Side-chain swaps in a nanobody against a halobacterial YcfA family protein

A tryptophan on one helix is the most distinctive residue of this site on the target, a YcfA family protein from Halobacteria, or possibly one domain of it. The binder was a 125-residue nanobody. All structures and changes in binding were computed, and none was measured.

Target sequence: MGRRRYSGEDVRKVLVNHGPFYVDRIRGDHYILRWEPPADHDSSSRTVPVPDHDDLSTGTLRAIGEQAGMKDFQAFLDWLDRNS

Starting binder: QVQLQESGGGLVQPGGSLRLSCAASGFTLSNYTMGWFRQAPGKEREFVAASDWSDGRTNYADSVKGRFTISTDNAKNTVYLQMNSLNSGDTAVYYCAANLFKNSPLNLEEVYVYWGQGTQVTVSS

A model of the two together, with the target as the first chain:
Amino acid sequence: MGRRRYSGEDVRKVLVNHGPFYVDRIRGDHYILRWEPPADHDSSSRTVPVPDHDDLSTGTLRAIGEQAGMKDFQAFLDWLDRNS
Amino acid sequence: QVQLQESGGGLVQPGGSLRLSCAASGFTLSNYTMGWFRQAPGKEREFVAASDWSDGRTNYADSVKGRFTISTDNAKNTVYLQMNSLNSGDTAVYYCAANLFKNSPLNLEEVYVYWGQGTQVTVSS
Repeated sequence: MGRRRYSGEDVRKVLVNHGPFYVDRIRGDHYILRWEPPADHDSSSRTVPVPDHDDLSTGTLRAIGEQAGMKDFQAFLDWLDRNS
Repeated sequence: QVQLQESGGGLVQPGGSLRLSCAASGFTLSNYTMGWFRQAPGKEREFVAASDWSDGRTNYADSVKGRFTISTDNAKNTVYLQMNSLNSGDTAVYYCAANLFKNSPLNLEEVYVYWGQGTQVTVSS
């Protein structure tokens, strides 16, 4: 049984539309997504490189989820599915 | 600057009620999922209740269903937790938290990034 396919475009759209991220810049074949906490807040900013590929590997998806702040991989995939 | 400030904790007898408040500043709470967590001495912090304004979802821990109600007052930018039929198992520090992800798992602690300092609730006979 194969895994569900996730494109970089789909993942990027969910992160921007349903997460706190914006597209900061494009670097090669990656969209660099970012979120900054308000000034004077002690939370760290987050940077999430998302490849512009049609079929992201499981390792890439896991890295994206962790960088976005959702370390539970299955929860991240479920969140993507719910908001795709 | 984003801040969450809880209030309304205290000492209450078994069977009693308390209403916790969480005042938000530096953001409009209707743009976030708001949650309540609690931590008893010597235990891990656990999910209590959450409300997601973007899709109207609510979720409650099984241990509090039917006894606790989460609600909001947009005019005051405040979320509430009404706690009824309290028992000794509800003794804990209660935390208000805000989640950056819309339509996210409501009970997943790691997605909550803004936290209050906590308010103590003690249920004693």

Numbering is sequential along each chain rather than by an antibody scheme. The binder met the target mainly through its CDR3 loop, which lay against the helical Trp79 and His18, the loop residues Pro20 and Met70, and the strand residue Trp35. Every swap was in CDR3, and each trial was made from and compared with the best design so far, called the parent.

Trial 1 combined F101R and V113I. The binder's Phe101 had packed against target Pro20, Met70 and Trp79, while Val113 only grazed target Arg46. With these swaps in place, predicted binding was far weaker than for the parent. No reliable pose emerged. A charged arginine probably suited that nonpolar patch poorly, although its effect could not be separated from that of Ile113.

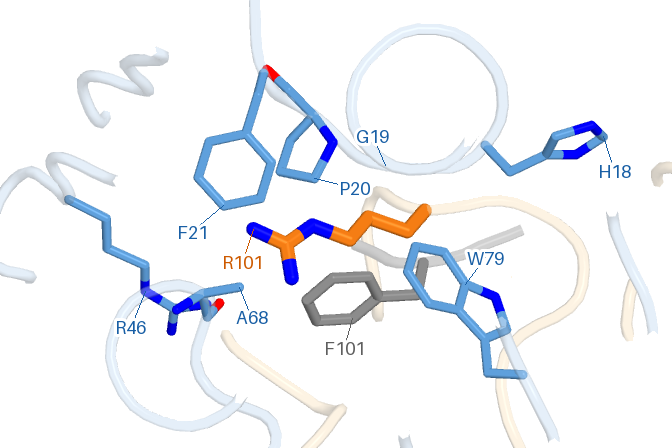
F101R laid onto the parent's pose near target Pro20, Phe21 and Trp79, with the old side chain gray, the new one orange and target residues blue. Only one of the repeated predictions is pictured each time, with dashes for its possible hydrogen bonds; the discussion ignores those that don't recur across predictions.

Trial 2 changed the same positions with F101L and V113L, replacing the ring on target Pro20, Met70 and Trp79 and the valine near Arg46. The variant's modelled association with the target was much weaker than the parent's, and its placement was uncertain. Leucine kept position 101 nonpolar, so the result suggested that a broad, flat ring might matter as well.

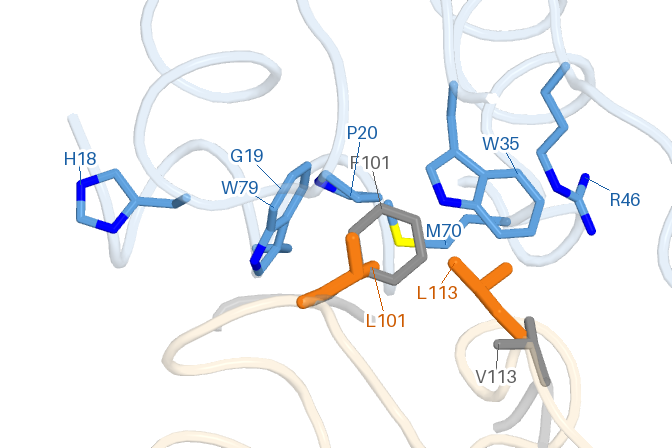
F101L and V113L with target Pro20, Trp35, Arg46, Met70 and Trp79.

Trial 3 introduced E110T and V111P. Glu110 had rested on target Met70 and Lys71 and hydrogen-bonded to the backbone of Lys71 and Asp72, and Val111 also lay on Met70. Predicted binding was impaired, and the complex could not be modelled with confidence. Threonine may have been too short to reproduce those bonds, or proline may have bent the loop unfavorably.

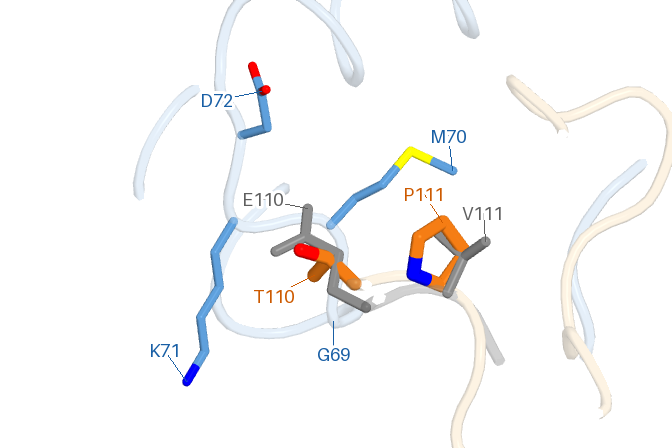
E110T and V111P beside target Gly69, Met70, Lys71 and Asp72.

Trial 4 paired L100Y with F101H. Leu100 had contacted target Pro20 and Trp35, next to the Phe101 patch. If tested, this variant was expected to fall far behind the parent. It had no dependable pose. Both new side chains were aromatic but carried polar groups, which may have been costly to bury on this surface.

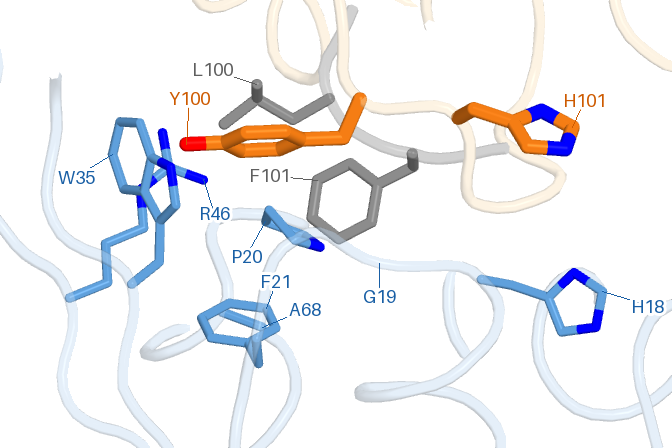
L100Y and F101H laid onto the parent's pose near target Pro20, Phe21 and Trp35.

Trial 5 made F101V and K102R. Beside Phe101, Lys102 had packed on target His18, and its backbone hydrogen-bonded to the His18 backbone and to Trp79. Carrying these swaps, the binder was greatly impaired in computed binding, with no settled orientation. Arginine preserved the charge at 102, which made the small valine, unlikely to span target Pro20, Met70 and Trp79, the more plausible cause.

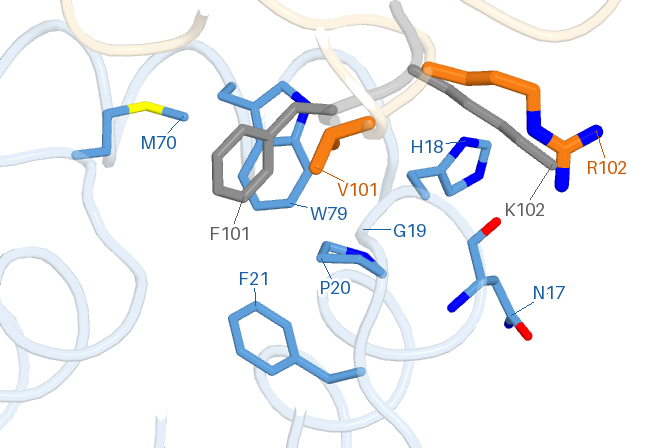
F101V and K102R laid onto the parent's pose near target His18, Pro20, Met70 and Trp79.

Trial 6 combined L100I and V113L, altering the leucine on target Pro20 and Trp35 and the valine at the edge of Arg46. The model indicated that the pair weakened the interface, and it gave no trustworthy pose. Both swaps were conservative, and the contacts did not explain the loss.

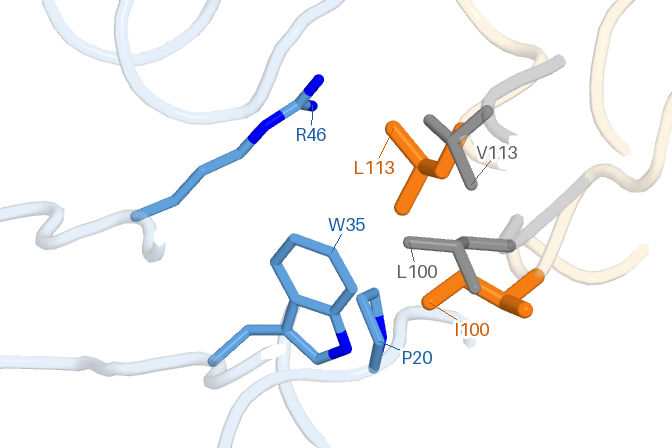
L100I and V113L with target Pro20, Trp35 and Arg46.

Trial 7 introduced V113P and Y114F. Val113 had made only its glancing contact with target Arg46, and Tyr114 had leaned on target His41. With both in place, predicted binding was weaker than for the parent, and the arrangement was unresolved. Proline may have distorted the base of CDR3, though a role for the lost tyrosine hydroxyl could not be excluded.

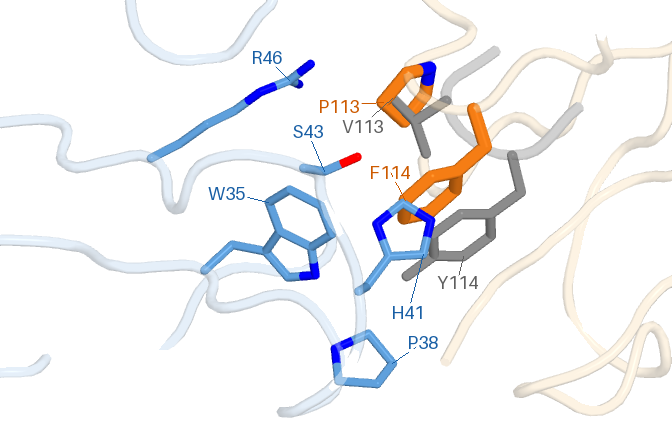
V113P and Y114F near target Trp35, Pro38, His41 and Arg46.

Trial 8 paired K102I with S104G. Lys102 had packed on target His18 and made backbone bonds to His18 and Trp79, whereas Ser104 only brushed Trp79 and Arg82. The modelled association was stronger in this variant, which became the parent. Ile102 kept the lysine's contacts, Gly104 remained peripheral, and the binder's Pro105 now packed on target Met70. Removing a positive charge may have helped, or glycine may have let the loop settle closer, but neither swap was tried alone.

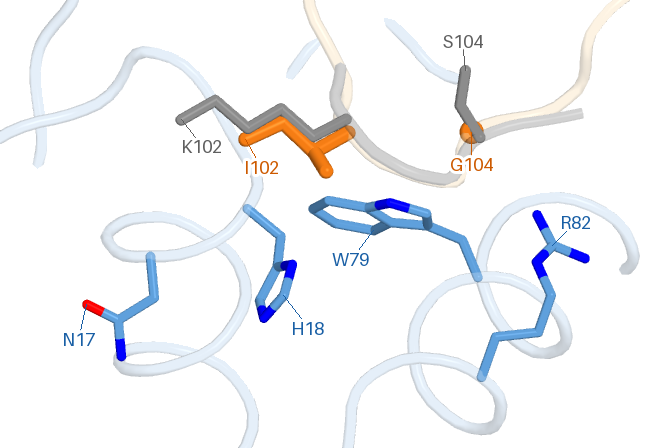
K102I and S104G with target Asn17, His18, Trp79 and Arg82.

Trial 9 made P105A and E110L. Pro105 and Glu110 had both touched target Met70, with Glu110 also packing on Lys71 and bonding to the backbone of Lys71 and Asp72. Computed binding was severely impaired, and no credible pose remained. Leucine had no polar group to offer that backbone, and alanine lacked proline's rigidity, so either could have contributed.

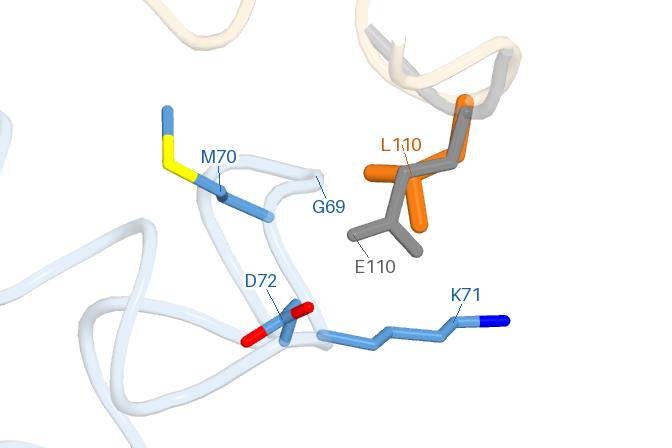
E110L laid onto the parent's pose beside target Gly69, Met70, Lys71 and Asp72.

Trial 10 combined E110S and V113F. Glu110 had the same contacts along target Met70, Lys71 and Asp72, and in this parent Val113 packed on target Trp35. The variant was expected to come out far ahead of the parent, and both swaps were carried forward.

Phe113 lay against target Pro20, Phe21, Trp35 and Arg46. Ser110 packed on target Gly69 and Lys71 and hydrogen-bonded to the Gly69 backbone, while its own backbone bonded to Arg46. The binder's Phe101 gained target Gly19 and Phe21, and Pro105 gained Ala75, whereas Val111 lost its packing on Met70 and Tyr114 left His41. The larger ring probably filled an aromatic patch, and the small serine may have let the loop sit closer. The gain could be credited only to the pair.

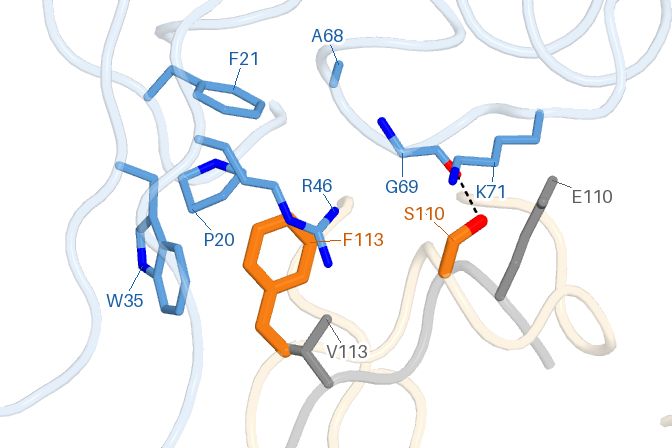
E110S and V113F with target Pro20, Phe21, Trp35, Arg46, Gly69 and Lys71.

Trial 11 introduced I102L and P105D. Ile102 had sat on target His18, with backbone bonds to His18 and Trp79, and Pro105 had covered target Met70 and Ala75. Carrying these swaps, the binder was much poorer in predicted binding than the new parent and could not be placed reliably. Aspartate would have put a charge on a nonpolar surface near target Asp72, a plausible penalty.

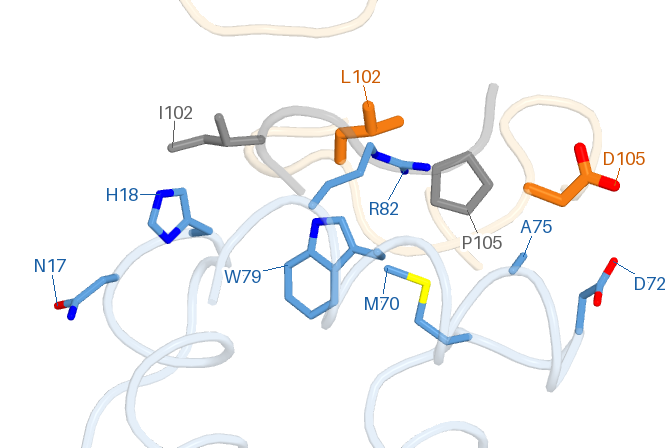
I102L and P105D laid onto the parent's pose near target His18, Met70, Asp72 and Ala75.

Trial 12 paired N103P with V111S. Asn103 had hydrogen-bonded to target Asn83 and, through its backbone, to Arg82, while Val111 was in marginal contact with target Gly69 and Met70. The model indicated a greatly weakened interface with no clear pose. Proline removed the side-chain amide and restricted the backbone, which probably mattered more than the change at the outlying valine.

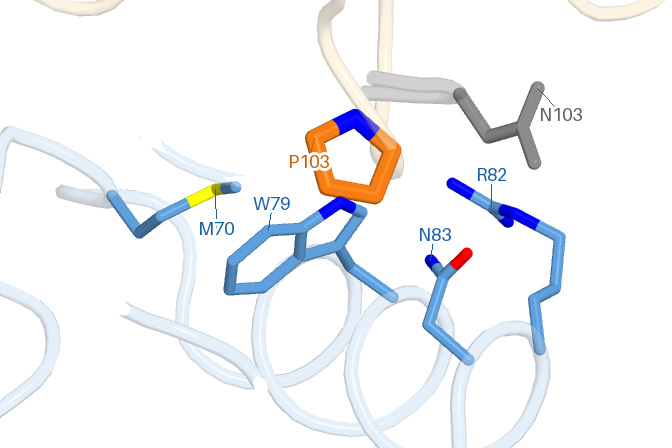
N103P laid onto the parent's pose near target Trp79, Arg82 and Asn83.

Trial 13 made F101L and F113I. Phe101 had packed on target Gly19, Pro20, Phe21, Ala68, Met70 and Trp79, and Phe113 on Pro20, Phe21, Trp35 and Arg46. With these swaps in place, predicted binding was far weaker than for the parent. The binder adopted a different pose, in which Leu101 kept only Pro20 and Met70, and Ile113 moved to target Asp78, Trp79 and Arg82, bonding to the last through its backbone. The smaller aliphatic side chains apparently could not hold the arrangement that the rings had supported.

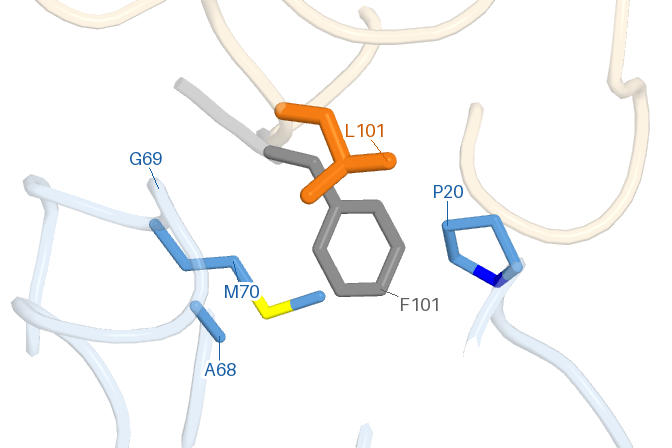
F101L near target Pro20, Ala68, Gly69 and Met70, with the parent laid onto the variant's pose.

Trial 14 combined I102L and P105S, replacing the isoleucine on target His18 and the proline on Met70 and Ala75. The modelled association was much weaker than the parent's, and the pose was uncertain. Serine was uncharged, so the charge at 105 was unlikely to be the whole explanation for trial 11. Loss of the proline, the leucine common to both trials, or both may have been responsible.

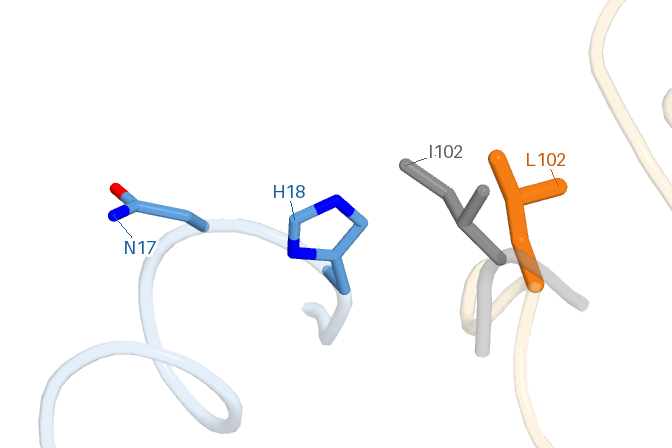
I102L laid onto the parent's pose beside target Asn17 and His18.

Trial 15 introduced I102W and F113E, altering the residue on target His18 and the ring on Pro20, Phe21, Trp35 and Arg46. Predicted binding was heavily impaired, without a dependable pose. Glutamate could in principle have paired with Arg46, but it gave up the aromatic packing, and tryptophan may have crowded the backbone bonds at 102.

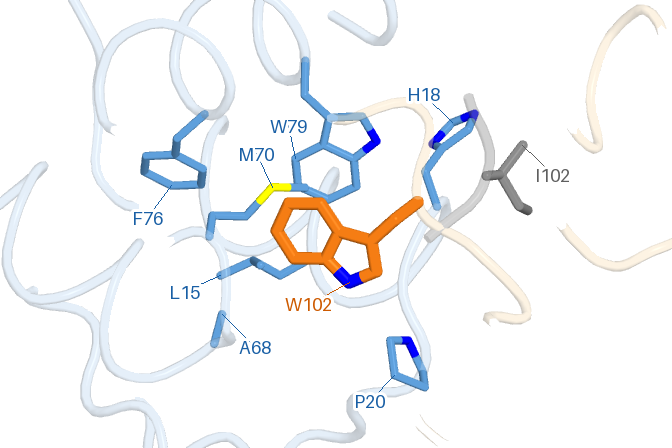
I102W laid onto the parent's pose near target Leu15, His18, Phe76 and Trp79.

Trial 16 paired L100Y with I102Y. Leu100 had packed on target Pro20 in this parent, and Ile102 on His18. If tested, the variant was expected to trail the parent by a wide margin. No convincing pose was found. Bulky, hydroxyl-bearing rings on either side of Phe101 may have kept it from seating, consistent with the earlier results for Tyr100 and Trp102.

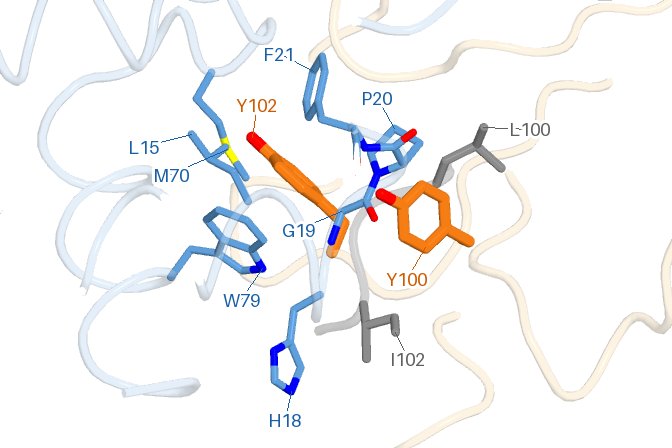
L100Y and I102Y laid onto the parent's pose near target His18, Pro20, Phe21 and Trp79.

The best design overall was that of trial 10, carrying K102I, S104G, E110S and V113F. It was predicted to bind far better than the starting binder, with a confidently modelled interface.

Final binder: QVQLQESGGGLVQPGGSLRLSCAASGFTLSNYTMGWFRQAPGKEREFVAASDWSDGRTNYADSVKGRFTISTDNAKNTVYLQMNSLNSGDTAVYYCAANLFINGPLNLESVYFYWGQGTQVTVSS

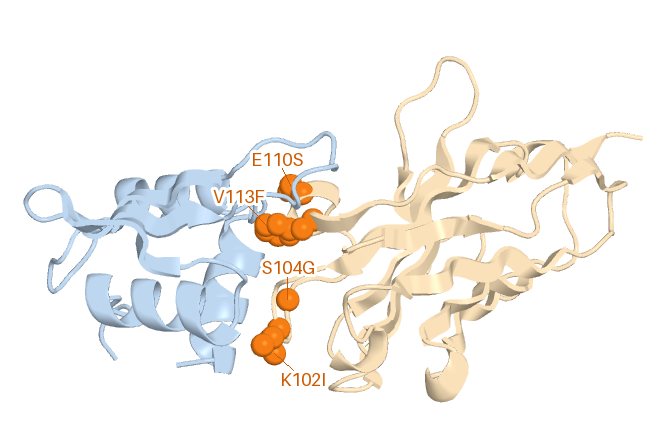
The whole final complex, with the target pale blue, the binder pale orange and the side chains that differ from the start as orange spheres.

For this target, the predictions favored phenylalanine at binder positions 101 and 113, sharing target Pro20 and Phe21, with Phe101 extending to Met70 and Trp79 and Phe113 to Trp35 and Arg46. They favored leucine at 100, isoleucine at 102 with its backbone bonded to target His18 and Trp79, and asparagine at 103 facing Arg82 and Asn83. Glycine at 104, proline at 105 on target Met70 and Ala75, and a small, polar serine at 110 against Gly69 completed the preferred loop.

The predictions disfavored smaller, polar or charged replacements for either phenylalanine, bulky aromatics at 100 or 102, new prolines at 103, 111 or 113, and loss of Pro105. Even the conservative Ile100 and Leu102 appeared only in variants with poorer predicted binding. Because the swaps came in pairs and most unfavorable variants lacked a reliable pose, these preferences were inferences, best supported for the aromatic ring at 101.